# Editing a nanobody against an archaeal DUF1844 protein

The surface this nanobody covers is mostly helical, with short loops at its edges. It mixes aromatic rings, a methionine and a proline with charged side chains, many of them acidic. It belongs to the target, a DUF1844 domain-containing protein from Archaea, of which this sequence may be a single domain.

Target: MVSLEDILKDDHFKLLAFLITSARGCVDEPHLYGPFRLIDAASRLIDIMKKEGKVTEEILKLQELIEENKNLVMYDEEAFIKFLEDLSKELARIIKSQ

Starting nanobody: QVQLQESGGGLVQAGGSLRLSCAASGRTSSLVLMGWFRKAPGKEREFVAAILLSDGIIYYADSVKGRFAFSRDNAKNTVYLQMNSLKPEDTAVYYCVAREYNRLSRIDYSTYRYWGQGTQVTVSS

Predicted structure:
């Protein structure tokens, strides 16, 4: 049995909570904060994947790109949009290379 | 109709700490983010940290992660930036900022409509 205290510290539960509160947050936020919260969630998911041994060098590169660029949403929205396009292309390249 | 008032700047030796405060007053109900930017002589204005007001999630610039801690007092419409392990490179004027959004009006204000007047932080070596 899993205690309430153990669940609140669990990495998957923390990501679940982040996703639920982000969905609520997006209702009253500028339109780019949705994409921002989604790629932040993707990076948090990759952290979990690392602990489970479910990553490749290419997936770690995706996370690096996210962490280096996600804050652009706070001060350069055009650059952030370009970053999202580039990230999507990189994911497609990874999928195709399999 | 939102005013932002910063306080807490000053002179401190490297390795020291300061705590900045920013109080928001006026019509604050449409604010979605509060945060901090800084401007050092000879450098472009730089993002430091921000909090999303709907759920309290905080983001930091890489240069300050682990050293600065952002917090919020909802009852007072006040945010704080605890700055630890200060370096000469942190010397700048620090500006409190706020972003407004009103879903019902669909007005897309510029990224940060409200700016405080700034507070000087000087870190001596």
């Amino acid at each position: 049995m899993v205690s309430l205290e153990d669940i609140l510290k669990d990495d998957h539960f923390k990501l679940l909570a982040f996703l639920i509160t982000s969905a609520r947050g997006c209702v009253d936020e500028p339109h780019l904060y949705g994409p921002f919260r989604l790629i932040d969630a993707a990076s948090r998911l990759i952290d979990i994947m690392k602990k489970e041994g479910k990553v490749t060098e290419e997936i770690l590169k995706l996370q690096e790109l996210i962490e280096e660029n996600k804050n652009l949403v706070m001060y350069d929205e055009e650059a952030f949009i370009k970053f999202l396009e580039d990230l999507s292309k990189e994911l497609a390249r990874i999928i195709k290379s399999q | 109709q939102v005013q932002l008032q910063e306080s807490g700047g000053g002179l401190v030796q490297a390795g020291g700490s300061l705590r900045l405060s920013c109080a928001a007053s006026g019509r604050t109900s449409s604010l979605v983010l509060m945060g901090w930017f800084r401007k050092a002589p000879g450098k472009e204005r730089e993002f430091v940290a921000a909090i999303l007001l709907s759920d309290g999630i905080i983001y930091y610039a890489d240069s300050v992660k682990g050293r600065f801690a952002f917090s919020r007092d909802n009852a007072k419409n006040t945010v704080y930036l605890q700055m630890n392990s200060l370096k000469p490179e942190d010397t700048a004027v620090y500006y409190c900022v706020a972003r407004e959004y009103n879903r019902l009006s669909r007005i897309d204000y510029s990224t940060y409509r409200y700016w405080g007047q700034g507070t000087q932080v000087t870190v001596s070596s």

Residues are numbered sequentially along each chain, without an antibody numbering scheme. All structures and outcomes here are computed, and none has been tested by experiment.

At the start, the binder's CDR1 meets target Tyr33 and Met74, CDR2 reaches from Phe18 to Asp40, and CDR3 lies along Asp28 to Pro30. Its framework also touches the target, from Glu67 to Tyr75. Each trial edits the current lead, initially this starting design, and is compared with it.

## Trial 1: R99H, L104R, R113K

Together, these CDR3 edits make the nanobody more likely to bind, by the model. Binder Arg99 lay against target Pro30 and Tyr33 and formed a salt bridge with Glu77. His99 gives those up but retains a hydrogen bond to Tyr33, and it now rests on Met74 and bonds to its backbone. Position 104 makes no steady contact either way, while Lys113 grazes target Met74 and Tyr75. The compact histidine may fit better, though its effect is not isolated. All three edits enter the current lead.

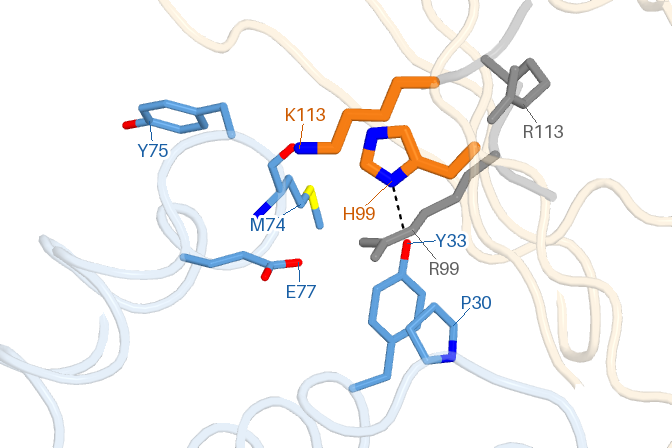
R99H and R113K near target Tyr33, Met74 and Glu77, with old side chains gray, new ones orange and target residues blue. Dashes in these pictures mark polar contacts in a single prediction; the discussion ignores those that don't recur across predictions.

## Trial 2: S54V, Y59F, Y101F

With S54V, Y59F and Y101F, predicted binding becomes far less likely. In CDR2, Val54 trades serine's hydrogen bonds to target Glu29 and Arg37 for contact with Gly25. Phe59 lacks the hydroxyl that bonded to target Asp40, and its ring moves toward Asn71 and Val73 as the pose shifts. In CDR3, Phe101 keeps tyrosine's neighbors. Lost polar anchors may explain the drop, and the lead stands.

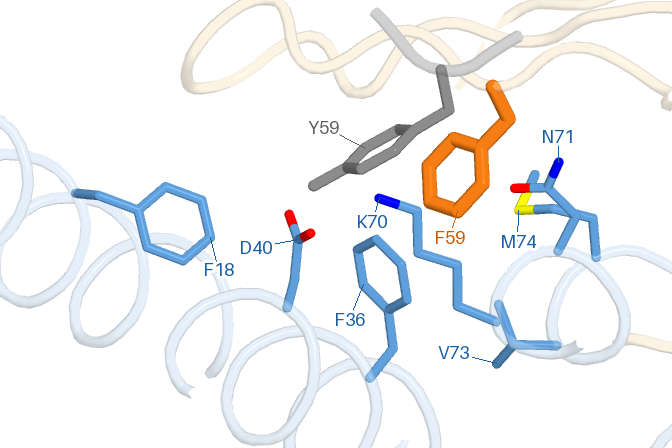
Y59F among target Phe36, Asp40, Asn71 and Met74.

## Trial 3: L52D, Y59F, R103K

The model rates this variant far less likely to bind and cannot place it reliably. L52D puts a charge where a CDR2 leucine leaned on target Tyr33, and Y59F again removes the hydroxyl that meets Asp40. Binder Arg103 only brushed target Val27, making R103K a weaker suspect. None is kept.

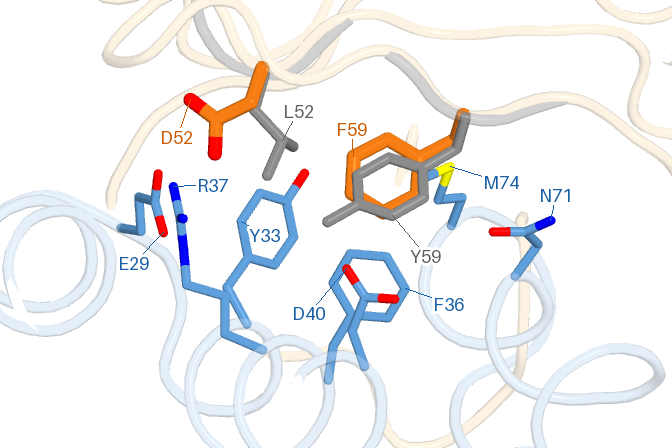
Y59F and L52D, laid onto the earlier design's pose, near target Tyr33, Phe36 and Asp40.

## Trial 4: D55G, T111E

D55G with T111E lowers the modelled likelihood of binding. Glycine removes a CDR2 salt bridge to target Arg37, while position 111 in CDR3 has no steady contact before or after. The bridge from binder Lys65 to target Glu67 also disappears, although some contacts form elsewhere. Weaker charge pairing is a possible cause, but the edits are not separated. Both are discarded.

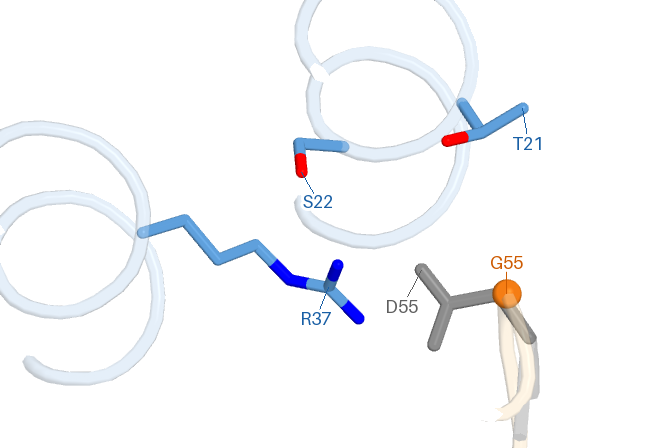
D55G beside target Thr21, Ser22 and Arg37.

## Trial 5: L52V, Y59V, Y101W

Binding is predicted to be much less likely after L52V, Y59V and Y101W, and no dependable pose emerges. The valines shorten side chains that reached target Tyr33 and Asp40, respectively, while tryptophan enlarges the ring lying along Asp28 to Pro30. Gaps or crowding could be responsible. The lead is unchanged.

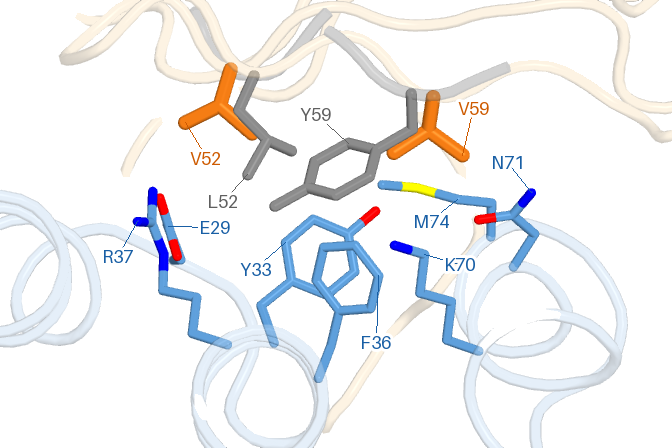
Y59V and L52V near target Tyr33, Phe36 and Met74.

## Trial 6: L33F, L52E, Y101F

L33F, L52E and Y101F yield a design far less likely to bind, by the model, with its placement unresolved. A bulky ring replaces the CDR1 leucine that touched target Met74, a carboxylate replaces the leucine against Tyr33, and position 101 loses its hydroxyl. The first two plausibly disturb a nonpolar fit. All are set aside.

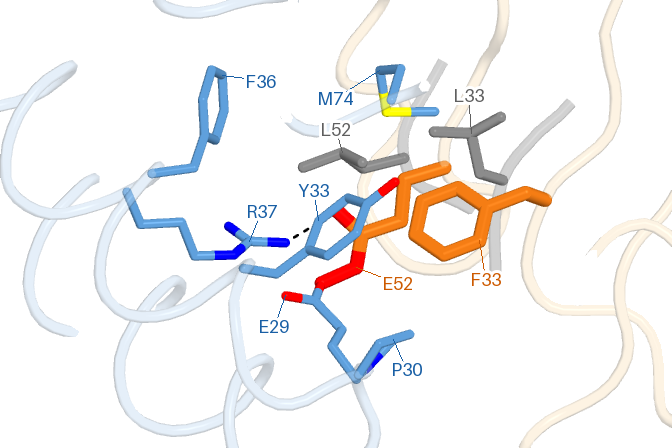
L52E and L33F around target Tyr33, Phe36 and Met74.

## Trial 7: D55G, I57S

This CDR2 pair raises the predicted likelihood of binding. Gly55 again forfeits the salt bridge to target Arg37, and Ser57 only skims Phe18 and Arg44, where isoleucine had pressed on Phe18. However, binder Leu52 now reaches target Phe36 and Arg37, and binder Val32 meets Glu29. Smaller side chains may let the loop settle differently. Since D55G also appeared in trial 4, its value seems to depend on its partners. Both edits join the current lead.

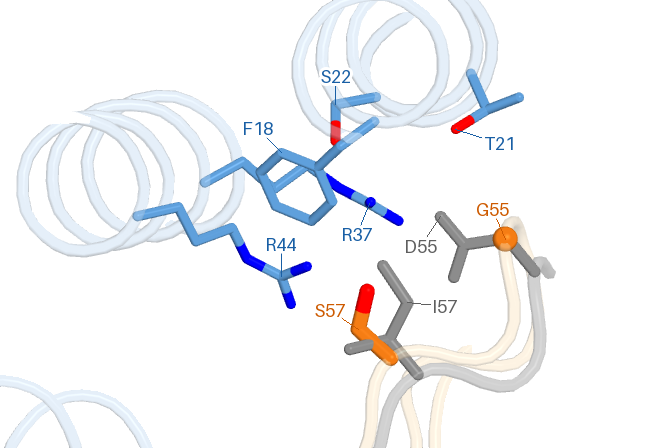
I57S and D55G near target Phe18, Arg37 and Arg44.

## Trial 8: L52I, S57E, Y101I

The computed chance of binding falls steeply with L52I, S57E and Y101I. Ile52 retains leucine's neighbors, and Glu57 gains contact with target Phe18 and a salt bridge to Arg37. Ile101, though, touches only target Asp28, leaving Glu29 and Pro30. The new bridge apparently cannot offset the lost ring or the changed branching at 52. The lead stays.

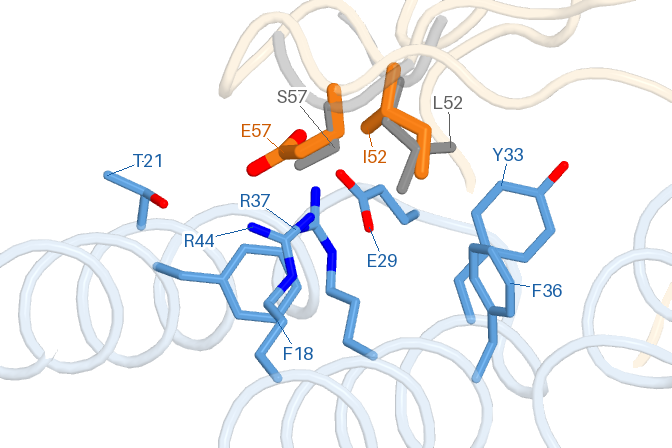
L52I and S57E among target Phe18, Tyr33, Phe36 and Arg37.

## Trial 9: L33R, Y101W, T111P

By the model, L33R, Y101W and T111P leave the nanobody far less likely to bind. Binder Arg33 keeps leucine's contacts and adds a hydrogen bond to target Tyr33, while Trp101 covers the same stretch as tyrosine. Position 111 swaps a faint touch on target Pro30 for one on Glu77. Binder Lys65 loses its salt bridge, but the contacts do not explain so large a fall. These edits are dropped.

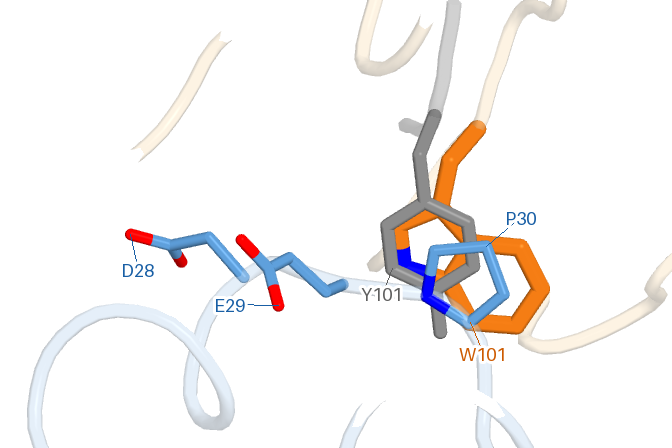
Y101W along target Asp28, Glu29 and Pro30.

## Trial 10: L33V, Y59K, Y101P

Combining L33V, Y59K and Y101P sharply reduces the predicted likelihood of binding and leaves the pose uncertain. Valine shortens the side chain between target Tyr33 and Met74, and both binder tyrosines lose their rings. Lysine could in principle pair with target Asp40, but it offers Phe36 no flat face. Nothing carries forward.

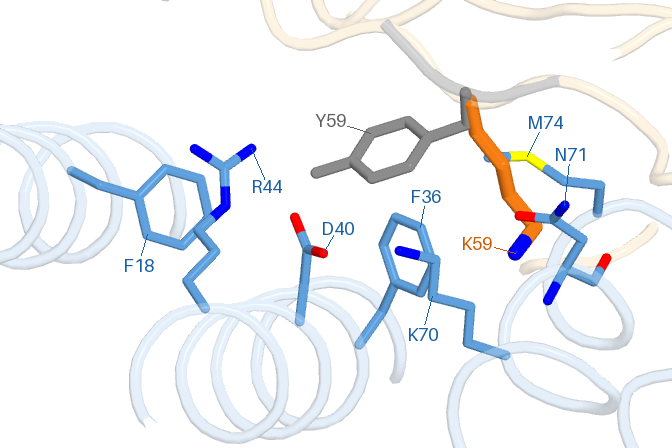
Y59K, laid onto the earlier design's pose, near target Phe36, Asp40 and Lys70.

## Trial 11: L52T, Y59F, K113R

Here the model finds binding far less likely and settles on no trustworthy arrangement. L52T puts a small polar residue where leucine met target Tyr33, Phe36 and Arg37, and Y59F removes the donor to Asp40. K113R reverses an earlier edit at a position that merely grazed target Met74, so the CDR2 changes seem likelier causes. The lead holds.

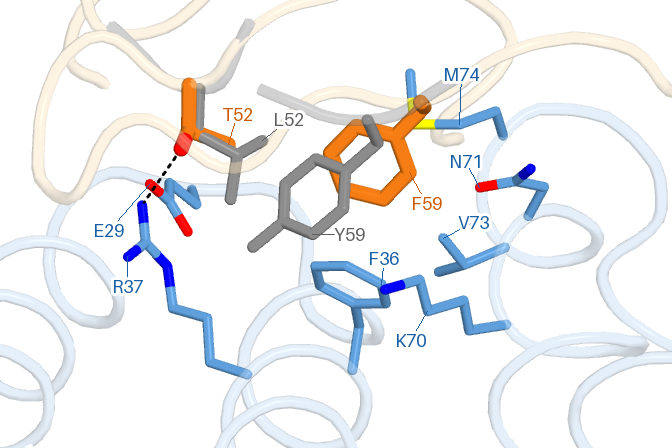
Y59F and L52T near target Phe36, Arg37 and Met74.

## Trial 12: S57A, Y59M

S57A and Y59M make binding much less likely in the prediction. Ala57 gains contact with target Phe18 and Phe36. Met59 stays on Phe36 and reaches Met74, but loses target Lys70 and the hydrogen bond to Asp40. This suggests that nonpolar bulk cannot stand in for the tyrosine, although alanine may contribute. Neither edit is retained.

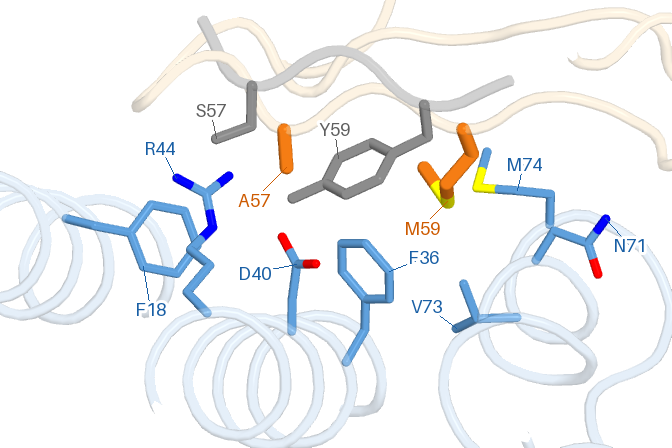
Y59M and S57A near target Phe18, Phe36, Asp40 and Met74.

## Trial 13: S29D, S54V, T111E

With S29D, S54V and T111E, the nanobody is more likely to bind, by the model. Binder position 29, in CDR1, has no steady contact either way. Val54 preserves a backbone hydrogen bond to target Arg37 and adds contact with Gly25. Glu111 sits more firmly on target Pro30, despite the like charge of nearby Glu77. The added packing may be what helps. S54V and T111E each appeared in a poorer variant earlier, a reminder that a group's outcome does not judge every member. All three pass into the current lead.

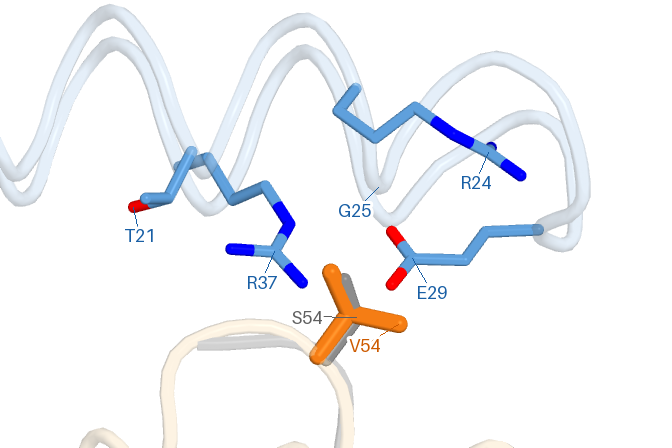
S54V near target Gly25, Glu29 and Arg37.

## Trial 14: L52F, H99Y, K113S

Modelled binding becomes less likely with L52F, H99Y and K113S. Phe52 keeps leucine's contacts and extends to target Met74. Tyr99 stays on target Pro30 but loses histidine's contact and hydrogen bond with Tyr33, and Ser113 no longer grazes Met74. Binder Val32 also leaves target Tyr33, so a looser hold on that ring may be the cost. The lead is kept.

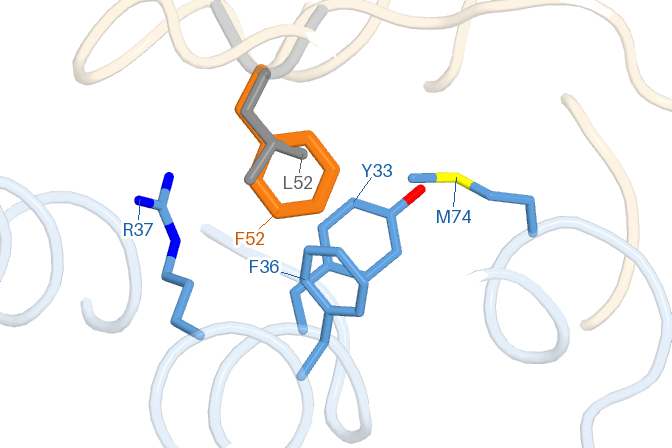
L52F among target Tyr33, Phe36, Arg37 and Met74.

## Trial 15: L33T, S57N, Y101L

A large drop in the predicted chance of binding follows L33T, S57N and Y101L. Binder Thr33 no longer reaches target Met74, and Leu101 holds only Asp28. Asn57 gains contact with target Phe18 and a hydrogen bond to Arg44, but binder His99 loses its bond to Tyr33. Central losses seem to outweigh peripheral gains, and the edits are discarded.

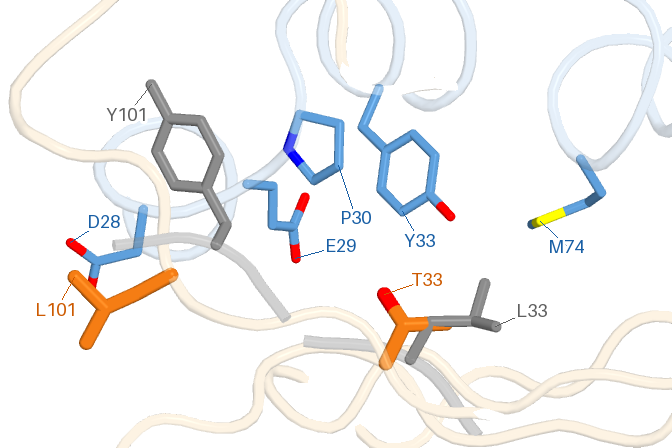
Y101L and L33T near target Asp28, Pro30, Tyr33 and Met74.

## Trial 16: Y101L, E111G

These CDR3 edits leave the design less likely to bind, by the model. Leu101 again gives up target Glu29 and Pro30. Gly111 removes the like charge near target Glu77 but also its own contact with Pro30. Binder Ile107 picks up target Leu32 and Tyr33, yet uncovering the proline appears to matter more. The lead remains.

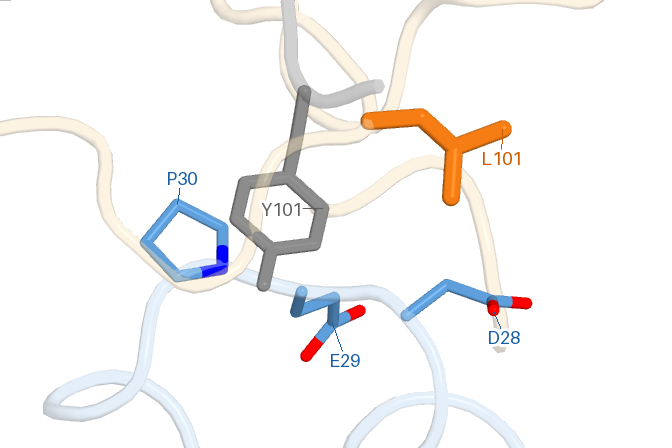
Y101L beside target Asp28, Glu29 and Pro30.

## Trial 17: L33I, E111K

The model judges L33I with E111K far less likely to bind. Binder Ile33 keeps target Tyr33 but exchanges Met74 for Pro30, and binder Phe37 also loses Met74. Lys111 might be expected to pair with target Glu77, but it makes no steady contact. Even an isomer of leucine may fit poorly here, though the charge reversal could share the blame. Both are dropped.

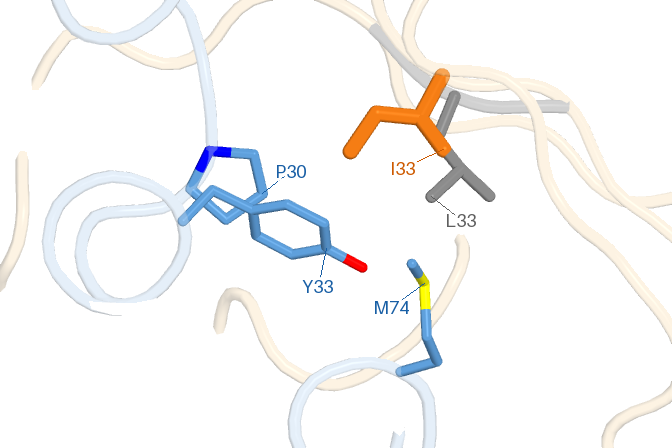
L33I among target Pro30, Tyr33 and Met74.

## Trial 18: G55S, Y59P, Y101N

G55S, Y59P and Y101N make predicted binding far less likely, with no reliable pose. Serine replaces a glycine that only brushed target Thr21. The other edits remove the rings covering target Phe36 and Pro30, probably the greater loss, and proline may also distort the binder's strand. The lead is unaltered.

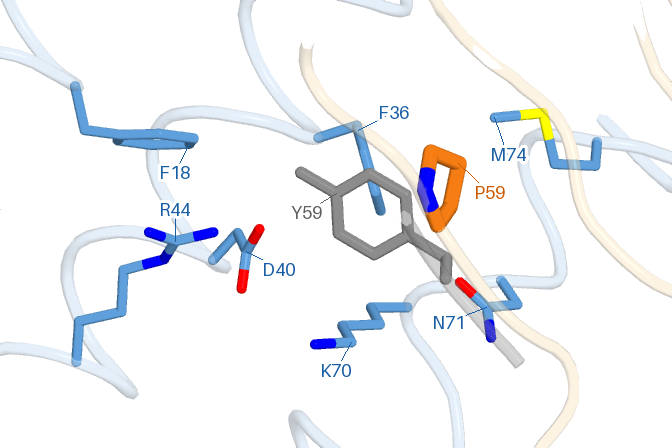
Y59P near target Phe36, Asp40 and Lys70.

## Trial 19: G55S, Y59L, E111Y

After G55S, Y59L and E111Y, the computed likelihood of binding is far lower and the placement is doubtful. Serine again replaces the CDR2 glycine, and a large ring replaces the glutamate against target Pro30. Leu59 cannot hydrogen-bond to target Asp40 through its side chain, a plausible cause shared with earlier variants. None is adopted.

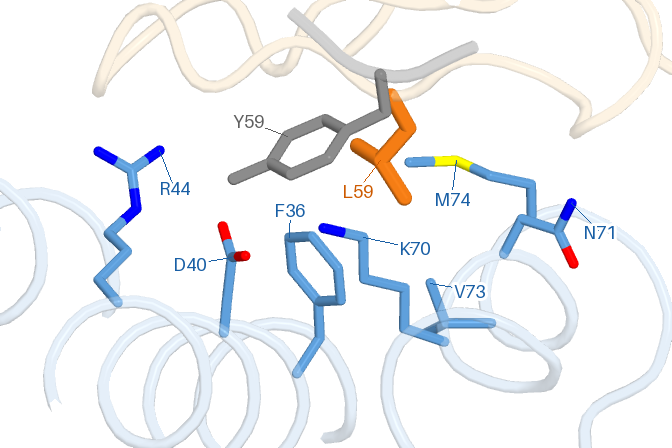
Y59L near target Phe36, Asp40 and Met74.

## The final design

The best design is the lead from trial 13, which carries S29D, S54V, D55G, I57S, R99H, L104R, T111E and R113K. By the model, it is far more likely to bind than the starting nanobody, and its interface is predicted with confidence.

Final nanobody: QVQLQESGGGLVQAGGSLRLSCAASGRTDSLVLMGWFRKAPGKEREFVAAILLVGGSIYYADSVKGRFAFSRDNAKNTVYLQMNSLKPEDTAVYYCVAHEYNRRSRIDYSEYKYWGQGTQVTVSS

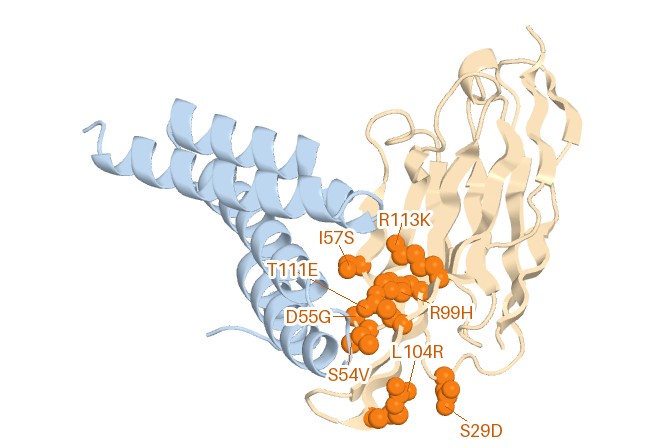
The whole final complex, with the target pale blue, the binder pale orange and side chains that differ from the start as orange spheres.

## What this target wants from a binder

The predictions favor close nonpolar packing around target Tyr33, Phe36 and Met74. Binder Leu33 and Leu52 supply it, supported by Val32 and Ala50, while His99 hydrogen-bonds to target Tyr33. The binder's framework extends the interface, with Phe37 and Phe47 on target Met74 and Tyr75, the Tyr60 backbone bonded to Asn71, and Lys65 paired with Glu67.

They also favor two binder tyrosines. Tyr59 offers a ring to target Phe36 and a hydroxyl to Asp40, and Tyr101 spans Asp28 to Pro30. Every variant replacing either tyrosine, Leu33 or Leu52 fared worse, even with similar side chains, although those edits always came with others.

There is more freedom at the binder's margins, where the model favors Val54 with small residues at 55 and 57, and accepts Glu111 against target Pro30. The changes to avoid are charging or reshaping the central leucines, removing the hydroxyl at 59, and giving up central packing for an extra salt bridge or hydrogen bond at the edge.